Engineer: The target is a clan AA aspartic protease from Bacteroidota, possibly a single domain of it. Its site is a largely acidic surface of strands, with neighbouring helices and loops, and the binder is a nanobody.

Target sequence: MGQVHAEIEIVNGEDVIQAQRGNLDIDEIKRIRITALVDTGAMHLSINENIQEYLQLPVIDSRRFQMANGKAIECLVVFPVTVHFQNRQANCSAVVLPGDAEPLLGVIPMEDMDVLIDPVRQELVVNPKHPDYAMHRI

Starting nanobody: QVQLQESGGGLVQAGGSLRLSCAASGNISGIRIMGWYRQAPGKEREFVAAIYRSGRAYYADSVKGRFTISRDNAKNTVYLQMNSLKPEDTAVYYCASGSGDYWGQGTQVTVSS

A model of the two together, with the target as the first chain:
Amino acid sequence: MGQVHAEIEIVNGEDVIQAQRGNLDIDEIKRIRITALVDTGAMHLSINENIQEYLQLPVIDSRRFQMANGKAIECLVVFPVTVHFQNRQANCSAVVLPGDAEPLLGVIPMEDMDVLIDPVRQELVVNPKHPDYAMHRI
Amino acid sequence: QVQLQESGGGLVQAGGSLRLSCAASGNISGIRIMGWYRQAPGKEREFVAAIYRSGRAYYADSVKGRFTISRDNAKNTVYLQMNSLKPEDTAVYYCASGSGDYWGQGTQVTVSS
Repeated sequence: MGQVHAEIEIVNGEDVIQAQRGNLDIDEIKRIRITALVDTGAMHLSINENIQEYLQLPVIDSRRFQMANGKAIECLVVFPVTVHFQNRQANCSAVVLPGDAEPLLGVIPMEDMDVLIDPVRQELVVNPKHPDYAMHRI
Repeated sequence: QVQLQESGGGLVQAGGSLRLSCAASGNISGIRIMGWYRQAPGKEREFVAAIYRSGRAYYADSVKGRFTISRDNAKNTVYLQMNSLKPEDTAVYYCASGSGDYWGQGTQVTVSS
């Protein structure tokens, strides 16, 4: 199975909150469109230091994370992050990878957005059983 | 195997300054991020600032522009310069490794109005 990439939008979730409260104009919300590797072996949304600095995402913590090669690395954690894919969105934390590392879209934001990999087309799609909105178990 | 020792806390009037220090010892070669956290009575611990071994620094929004984190790699010491202090900054301040595995004992900072 080949690699699957997706075009997603990463939005500063604190800016979204402040805009909703009338403290920030909608045009001032920091956002960026990126290509992420869809990685069902990863739990989290991962971005890199360059994206974090551009968006000024709020840092809330630092934790140890295990990379695919089994080695541990310390990474900053940012929150809140809003992710958009097509007609879906999620609000989540993100892990800040060193440098300009490739962003990863992990299972937590994928489940929140109710999106999945189409195994035939090898692309990220909204769940075709719920085309108009995400369906979640609560 | 890692020990963190904070110092520099105390009582200060609003608008004043304090400098906290965190000396690290032991097997510290694998630590790439050092951070400061704080906890006020009855509140959850919150992130204040972090610094990479390279010197690149990050701050919570509530302290940006007032606090500066720095490090002296030769002394294995991280500093938190706290300026323009407010009563809301009153808390126990903790130094921690980026992994969350190692924590200092905490140092009290009290800002009176």

Analyst: Every structure and binding outcome here is computed rather than measured. Residues are numbered sequentially along each chain, without an antibody numbering scheme. Each candidate is made from the incumbent, the best design so far, and compared with it.

Engineer: What does Tyr58→His, in the binder's CDR2, do to binding?

Analyst: It strengthens predicted binding, and this candidate becomes the incumbent. Tyrosine rests against the target's Gln52, Val59 and Leu76. Histidine keeps the hydrophobic contacts with Val59 and Leu76 but leaves Gln52, so the smaller ring may fit this patch more comfortably.

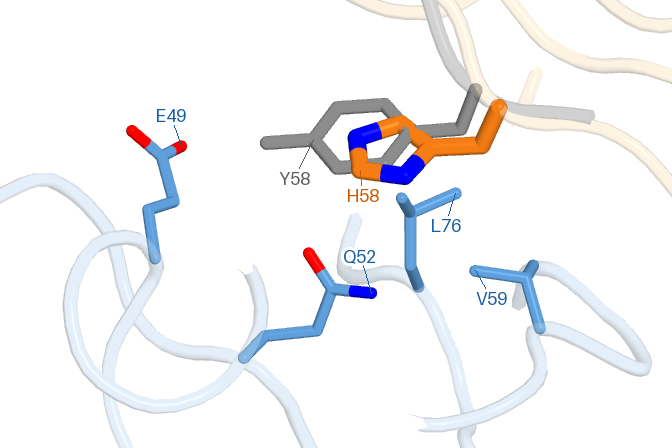
Tyr58→His, with the old side chain gray, the new one orange, and target Glu49, Gln52, Val59 and Leu76 blue. Throughout, dashed lines are the polar contacts of just the one model drawn; some don't hold up in repeat predictions, and the text doesn't count them.

Engineer: Were the binder to carry Asp101→Asn in CDR3, how would it fare?

Analyst: Likely far worse than the incumbent, so aspartate stays. It forms a salt bridge with the target's Arg64. Asparagine has nearly the same shape without the charge, and the candidate has no reliably predicted binding position. The charge pairing is probably what matters.

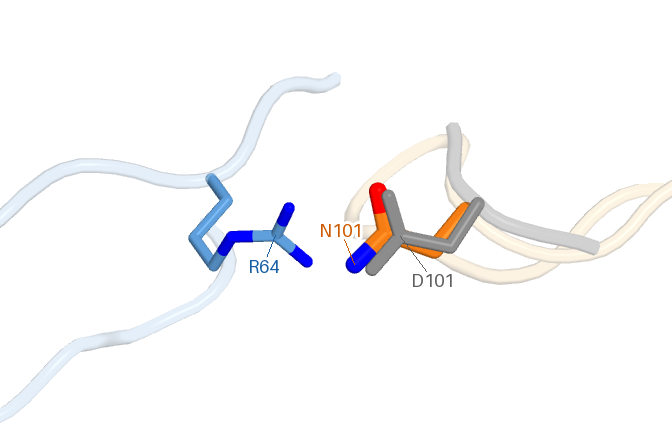
Asp101→Asn, laid onto the incumbent's pose beside target Arg64.

Engineer: Does Gly100→Gln, next door in CDR3, help or hurt?

Analyst: It is predicted to help, and it is carried forward. Glycine has no lasting contact with the target, whereas glutamine hydrogen-bonds to target Asp61 and the backbone of Ser62. The binder's framework Phe47 also gains contact with that aspartate. A neutral amide seems well suited to this polar stretch of strand.

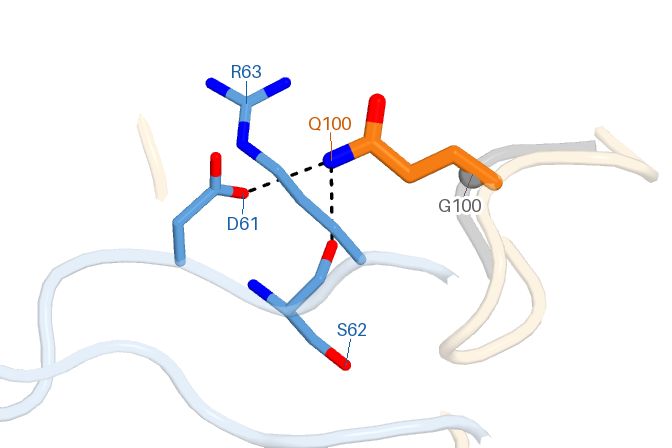
Gly100→Gln with target Asp61, Ser62 and Arg63.

Engineer: What is the effect of Arg32→His in CDR1?

Analyst: Modelled binding weakens, so arginine remains. In the incumbent it forms a salt bridge with target Glu49, lies against Ile73 and Glu74, and hydrogen-bonds to the Glu74 backbone. Histidine retains only the bond from the binder's own backbone to Glu74. It probably lacks both the reach and the steady positive charge for this acidic area.

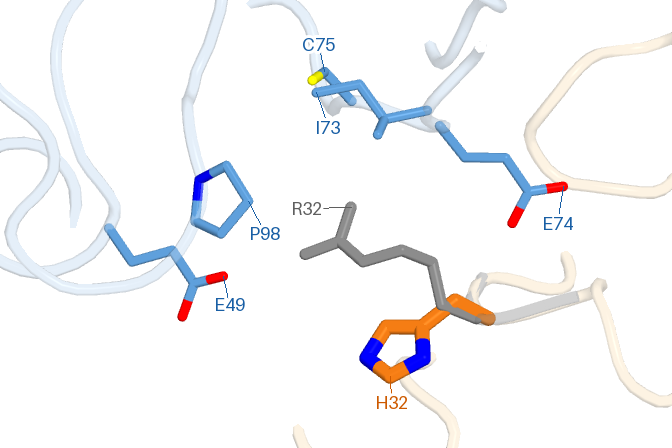
Arg32→His with target Glu49, Ile73, Glu74, Cys75 and Pro98.

Engineer: How would a binder with Asp101→Leu compare?

Analyst: It is expected to do far worse, and it is dropped. Leucine offers no charge to pair with target Arg64, and no dependable complex emerges. With both a polar and a hydrophobic neutral replacement failing, the case for a negative charge here grows.

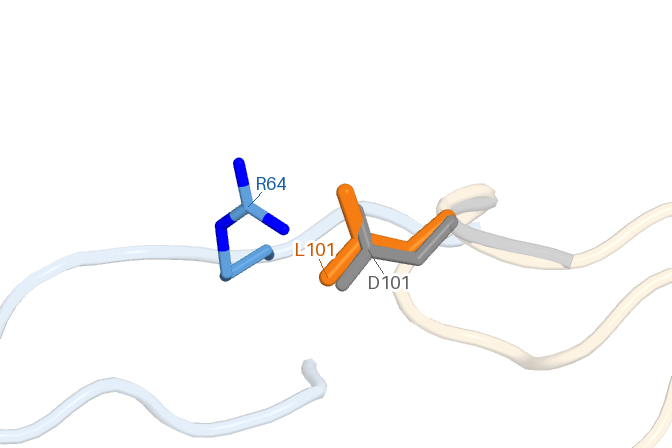
Asp101→Leu, superimposed on the incumbent's pose near target Arg64.

Engineer: Is Gly98→Asp in CDR3 a help or a hindrance?

Analyst: A large hindrance in the predictions, so glycine stays. Its backbone hydrogen-bonds to target Ser62 and to the backbone of Arg63. With aspartate, the binder cannot be placed with confidence. Such a close approach of main chains may leave no room for a side chain, and target Glu74 could also repel the added charge.

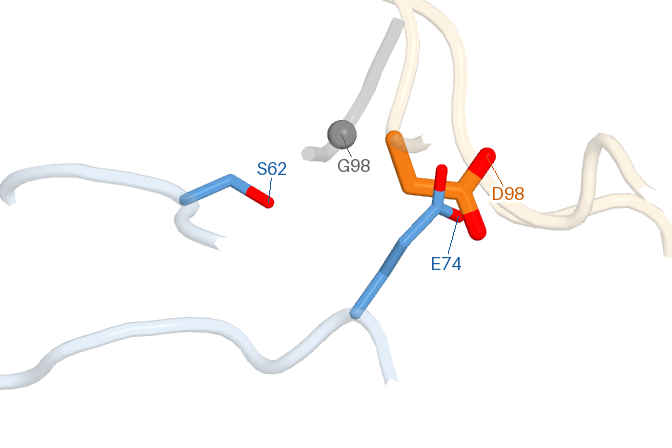
Gly98→Asp, laid onto the incumbent's pose with target Ser62 and Glu74.

Engineer: What does His58→Ser do to binding?

Analyst: Nothing notable; predicted binding holds steady, and histidine is retained. Serine still touches target Val59 but no longer reaches Leu76. That suggests a ring is not essential at this CDR2 position, and that its contact with Leu76 can be spared.

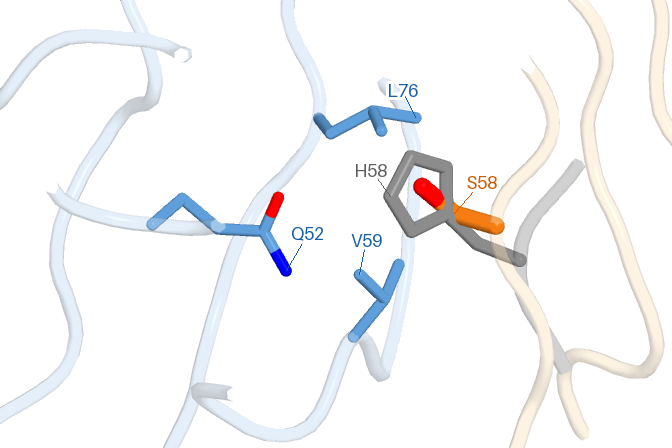
His58→Ser with target Gln52, Val59 and Leu76.

Engineer: Were CDR1 to carry Ile31→Val, how would the binder fare?

Analyst: Likely on par with the incumbent, which stays. Either side chain merely grazes target Glu74, so trimming a carbon removes little from the interface.

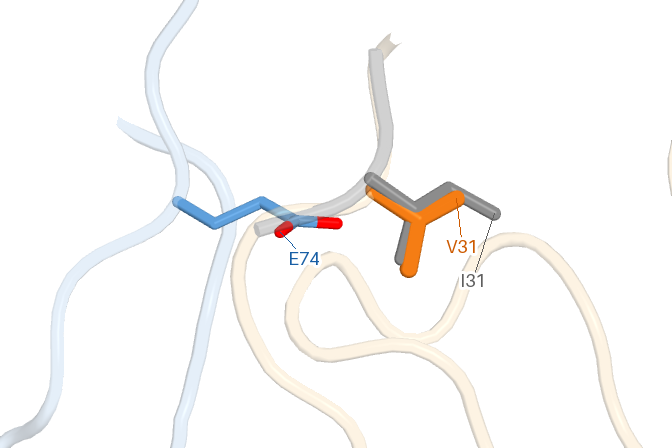
Ile31→Val near target Glu74.

Engineer: Does Ile33→Val, in the same loop, help or hurt?

Analyst: It hurts predicted binding badly and is rejected. Isoleucine nestles against target Glu74, Cys75 and Leu76 while its backbone hydrogen-bonds to Glu74. The valine candidate yields no trustworthy bound arrangement, so what it loses is uncertain. Isoleucine's extra carbon may complete a snug fit that also holds the backbone in place.

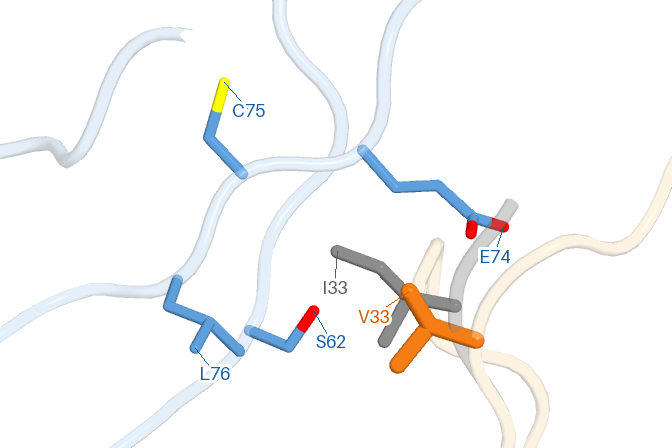
Ile33→Val with target Ser62, Glu74, Cys75 and Leu76.

Engineer: What happens to binding with Ile31→Met?

Analyst: It is computed to stay about the same, so isoleucine remains. The longer, more flexible methionine only brushes target Glu74, as isoleucine and valine do. This position appears to lie at the margin of the interface.

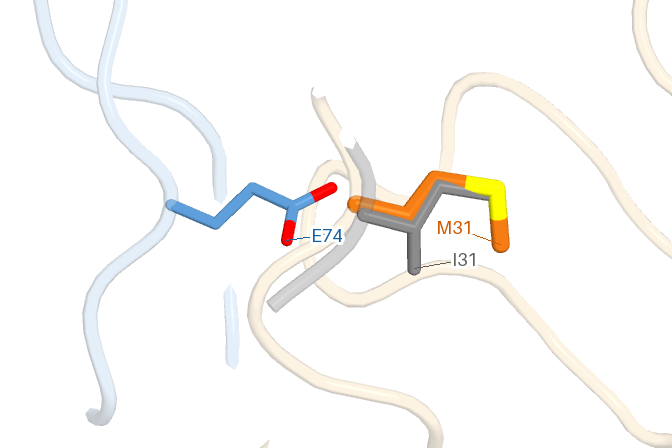
Ile31→Met near target Glu74.

Engineer: How would the binder do with Gly30→Thr, also in CDR1?

Analyst: Likely about as well as the incumbent, and the replacement is not adopted. Both residues make only glancing contact with target Glu74. The loop seems to have room for a branched side chain here, but nothing useful for it to hold.

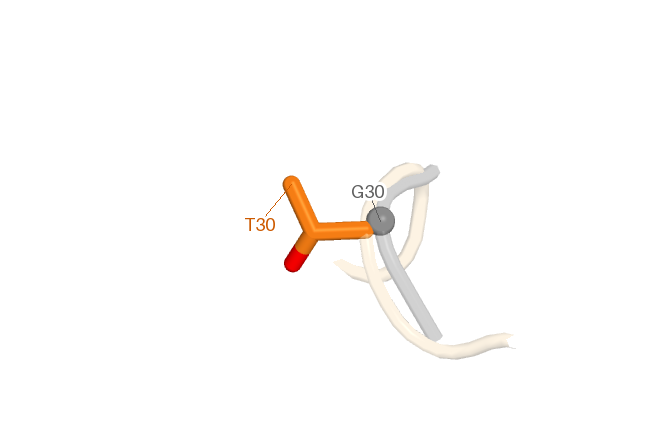
Gly30→Thr, with no target residue close enough to be drawn.

Engineer: Does His58→Gln help or hurt?

Analyst: It is predicted to hurt, so histidine stays. Glutamine keeps the contacts with target Val59 and Leu76 and adds a hydrogen bond to Gln52, so the contacts do not readily explain the loss. Tyrosine and glutamine both engage Gln52, while the better-placed histidine and serine do not, which hints that reaching it brings no net benefit.

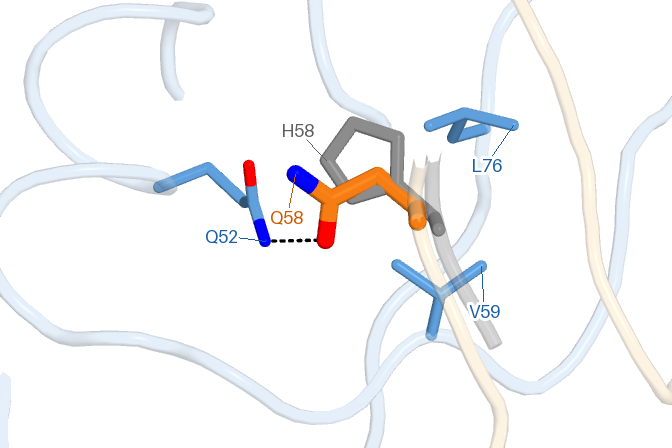
His58→Gln with target Gln52, Val59 and Leu76.

Engineer: What does Tyr52→Leu in CDR2 do to binding?

Analyst: It strengthens modelled binding, giving a new incumbent. Tyrosine hydrogen-bonds to target Glu49 and leans on both Glu49 and Leu76. Leucine touches only Leu76, a natural hydrophobic partner.

Other binder residues adjust too. Arg32 trades packing against target Glu74 for Pro98, Ile33 gains contact with target Ser62, and Arg56 loses its salt bridge to target Glu49. The benefit may come from the loops settling around a smaller side chain, despite the polar contacts given up.

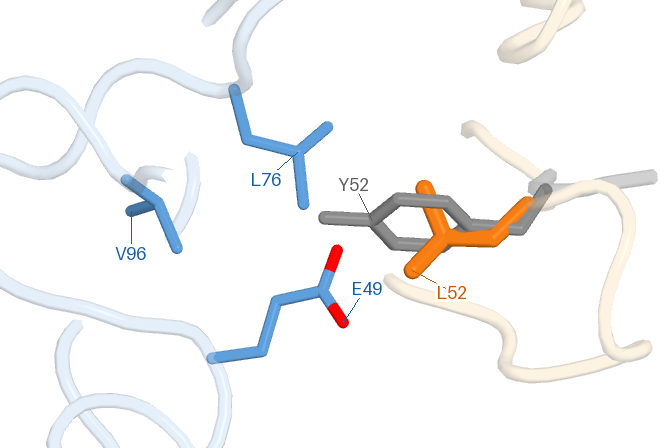
Tyr52→Leu with target Glu49, Leu76 and Val96.

Engineer: Were the binder to carry Ser99→Gly in CDR3, where would it stand?

Analyst: Likely level with the incumbent, so serine is kept. Serine sits against target Arg64 and Glu74, and its backbone hydrogen-bonds to Glu74. Glycine gives up the packing but preserves the bond, suggesting that the main chain does the important work.

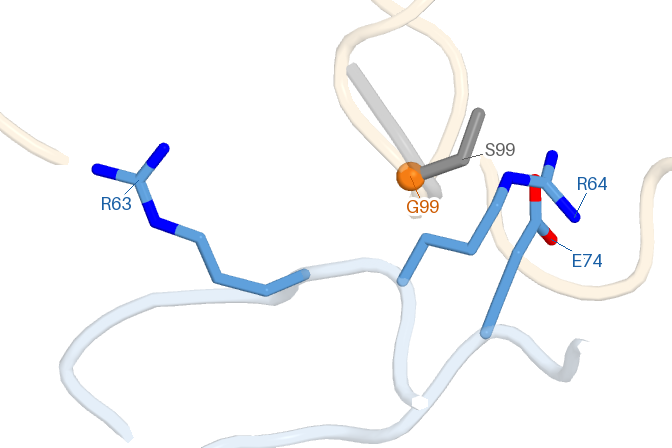
Ser99→Gly with target Arg63, Arg64 and Glu74.

Engineer: And does Ser99→Ala help or hurt?

Analyst: It hurts in the predictions and is set aside. Alanine preserves the packing against target Arg64 and Glu74 but loses the backbone hydrogen bond. Taken with glycine, this points to the bond mattering more than the packing, though why alanine disturbs it is unclear.

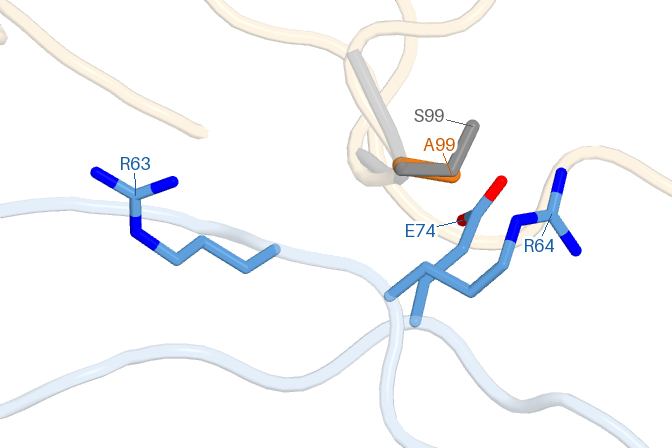
Ser99→Ala with target Arg63, Arg64 and Glu74.

Engineer: What does Gln100→Ser do?

Analyst: It weakens predicted binding, so glutamine remains. Serine still hydrogen-bonds to the backbone of target Ser62, but the bond to target Asp61 disappears, as does binder Phe47's contact with that residue. Glutamine's length seems necessary to span both partners.

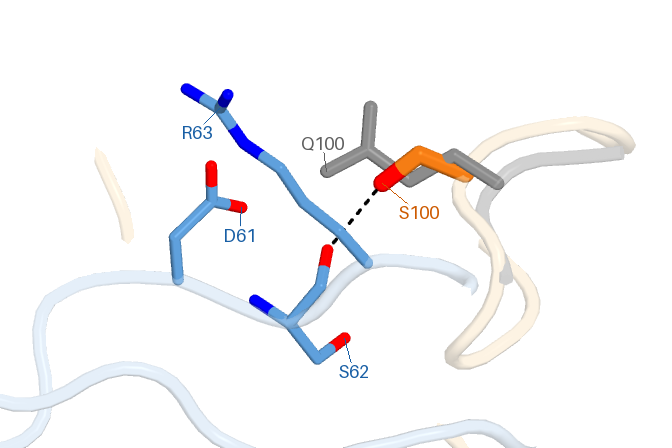
Gln100→Ser with target Asp61, Ser62 and Arg63.

Engineer: How would a candidate with Gly98→Glu fare?

Analyst: Likely far worse, and the incumbent stands. Where glycine's backbone bonds to target Ser62 and Arg63, glutamate leaves the binder without a convincing placement, just as aspartate does. Because both replacements are acidic, crowding cannot be separated from charge repulsion as the cause.

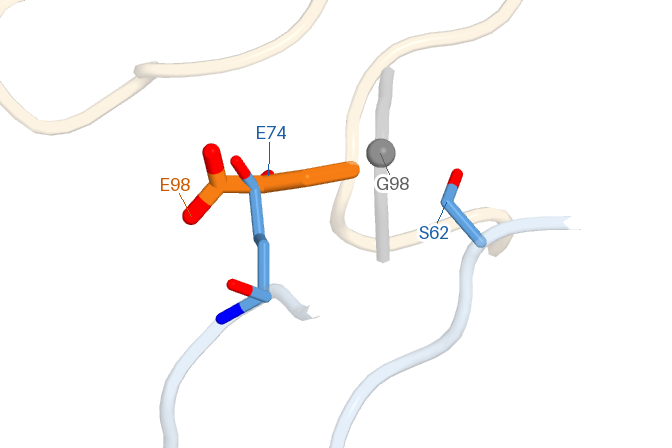
Gly98→Glu, overlaid on the incumbent's pose with target Ser62 and Glu74.

Engineer: Does Arg56→Leu in CDR2 help or hurt?

Analyst: It is predicted to hurt greatly, so arginine stays. Arginine forms a salt bridge with Glu53 on a target helix, which leucine hardly reaches. Binder Ile33 also loses its contact with target Ser62. A short hydrophobic side chain is probably a poor substitute for a long, positive one facing this acidic helix.

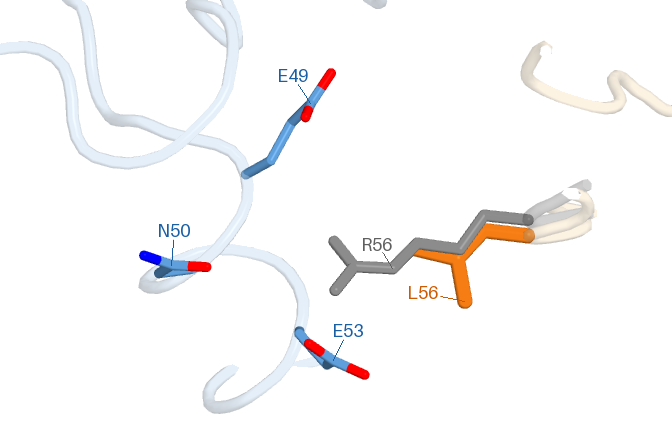
Arg56→Leu with target Glu49, Asn50 and Glu53.

Engineer: Which design comes out best overall?

Analyst: The one carrying Tyr52→Leu, Tyr58→His and Gly100→Gln. It is predicted to bind far better than the starting nanobody, and its interface is modelled with confidence.

Final sequence: QVQLQESGGGLVQAGGSLRLSCAASGNISGIRIMGWYRQAPGKEREFVAAILRSGRAHYADSVKGRFTISRDNAKNTVYLQMNSLKPEDTAVYYCASGSQDYWGQGTQVTVSS

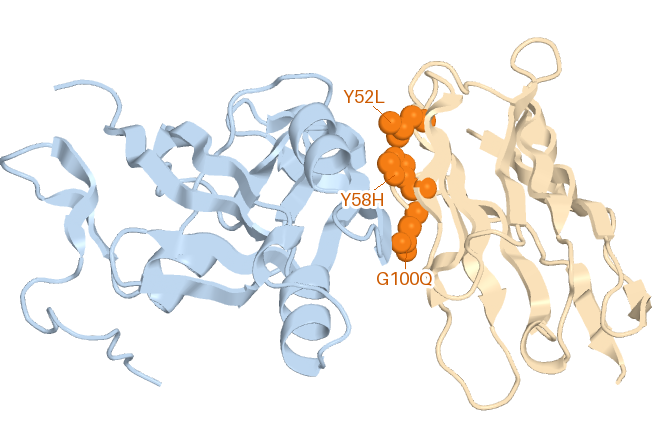
The whole final complex, with the target pale blue, the binder pale orange, and binder Leu52, His58 and Gln100 as orange spheres.

Engineer: So what does this target want from a binder?

Analyst: The predictions favor close backbone contact with its strands, supported by matching charges. On the binder, that means glycine at 98, a residue at 99 that preserves the backbone bond to target Glu74, and glutamine at 100 to reach target Asp61 and Ser62. They favor long, positive side chains at binder 32 and 56, facing target Glu49 and Glu53, and a negative one at 101, facing target Arg64.

Around target Leu76, the preferred binder residues are isoleucine at 33, leucine at 52, and histidine or serine at 58. Framework Tyr37 and Phe47 also contact the target, though no candidate tests them, while binder positions 30 and 31 accept the replacements tried without gain.

The predictions argue against neutralizing the salt bridges at binder 32, 56 and 101, shortening Ile33 or Gln100, and placing an acid at 98 or alanine at 99. They also caution against choosing a side chain just for its hydrogen bond, since both Tyr52 and Gln58 make one and fare worse than residues that do not.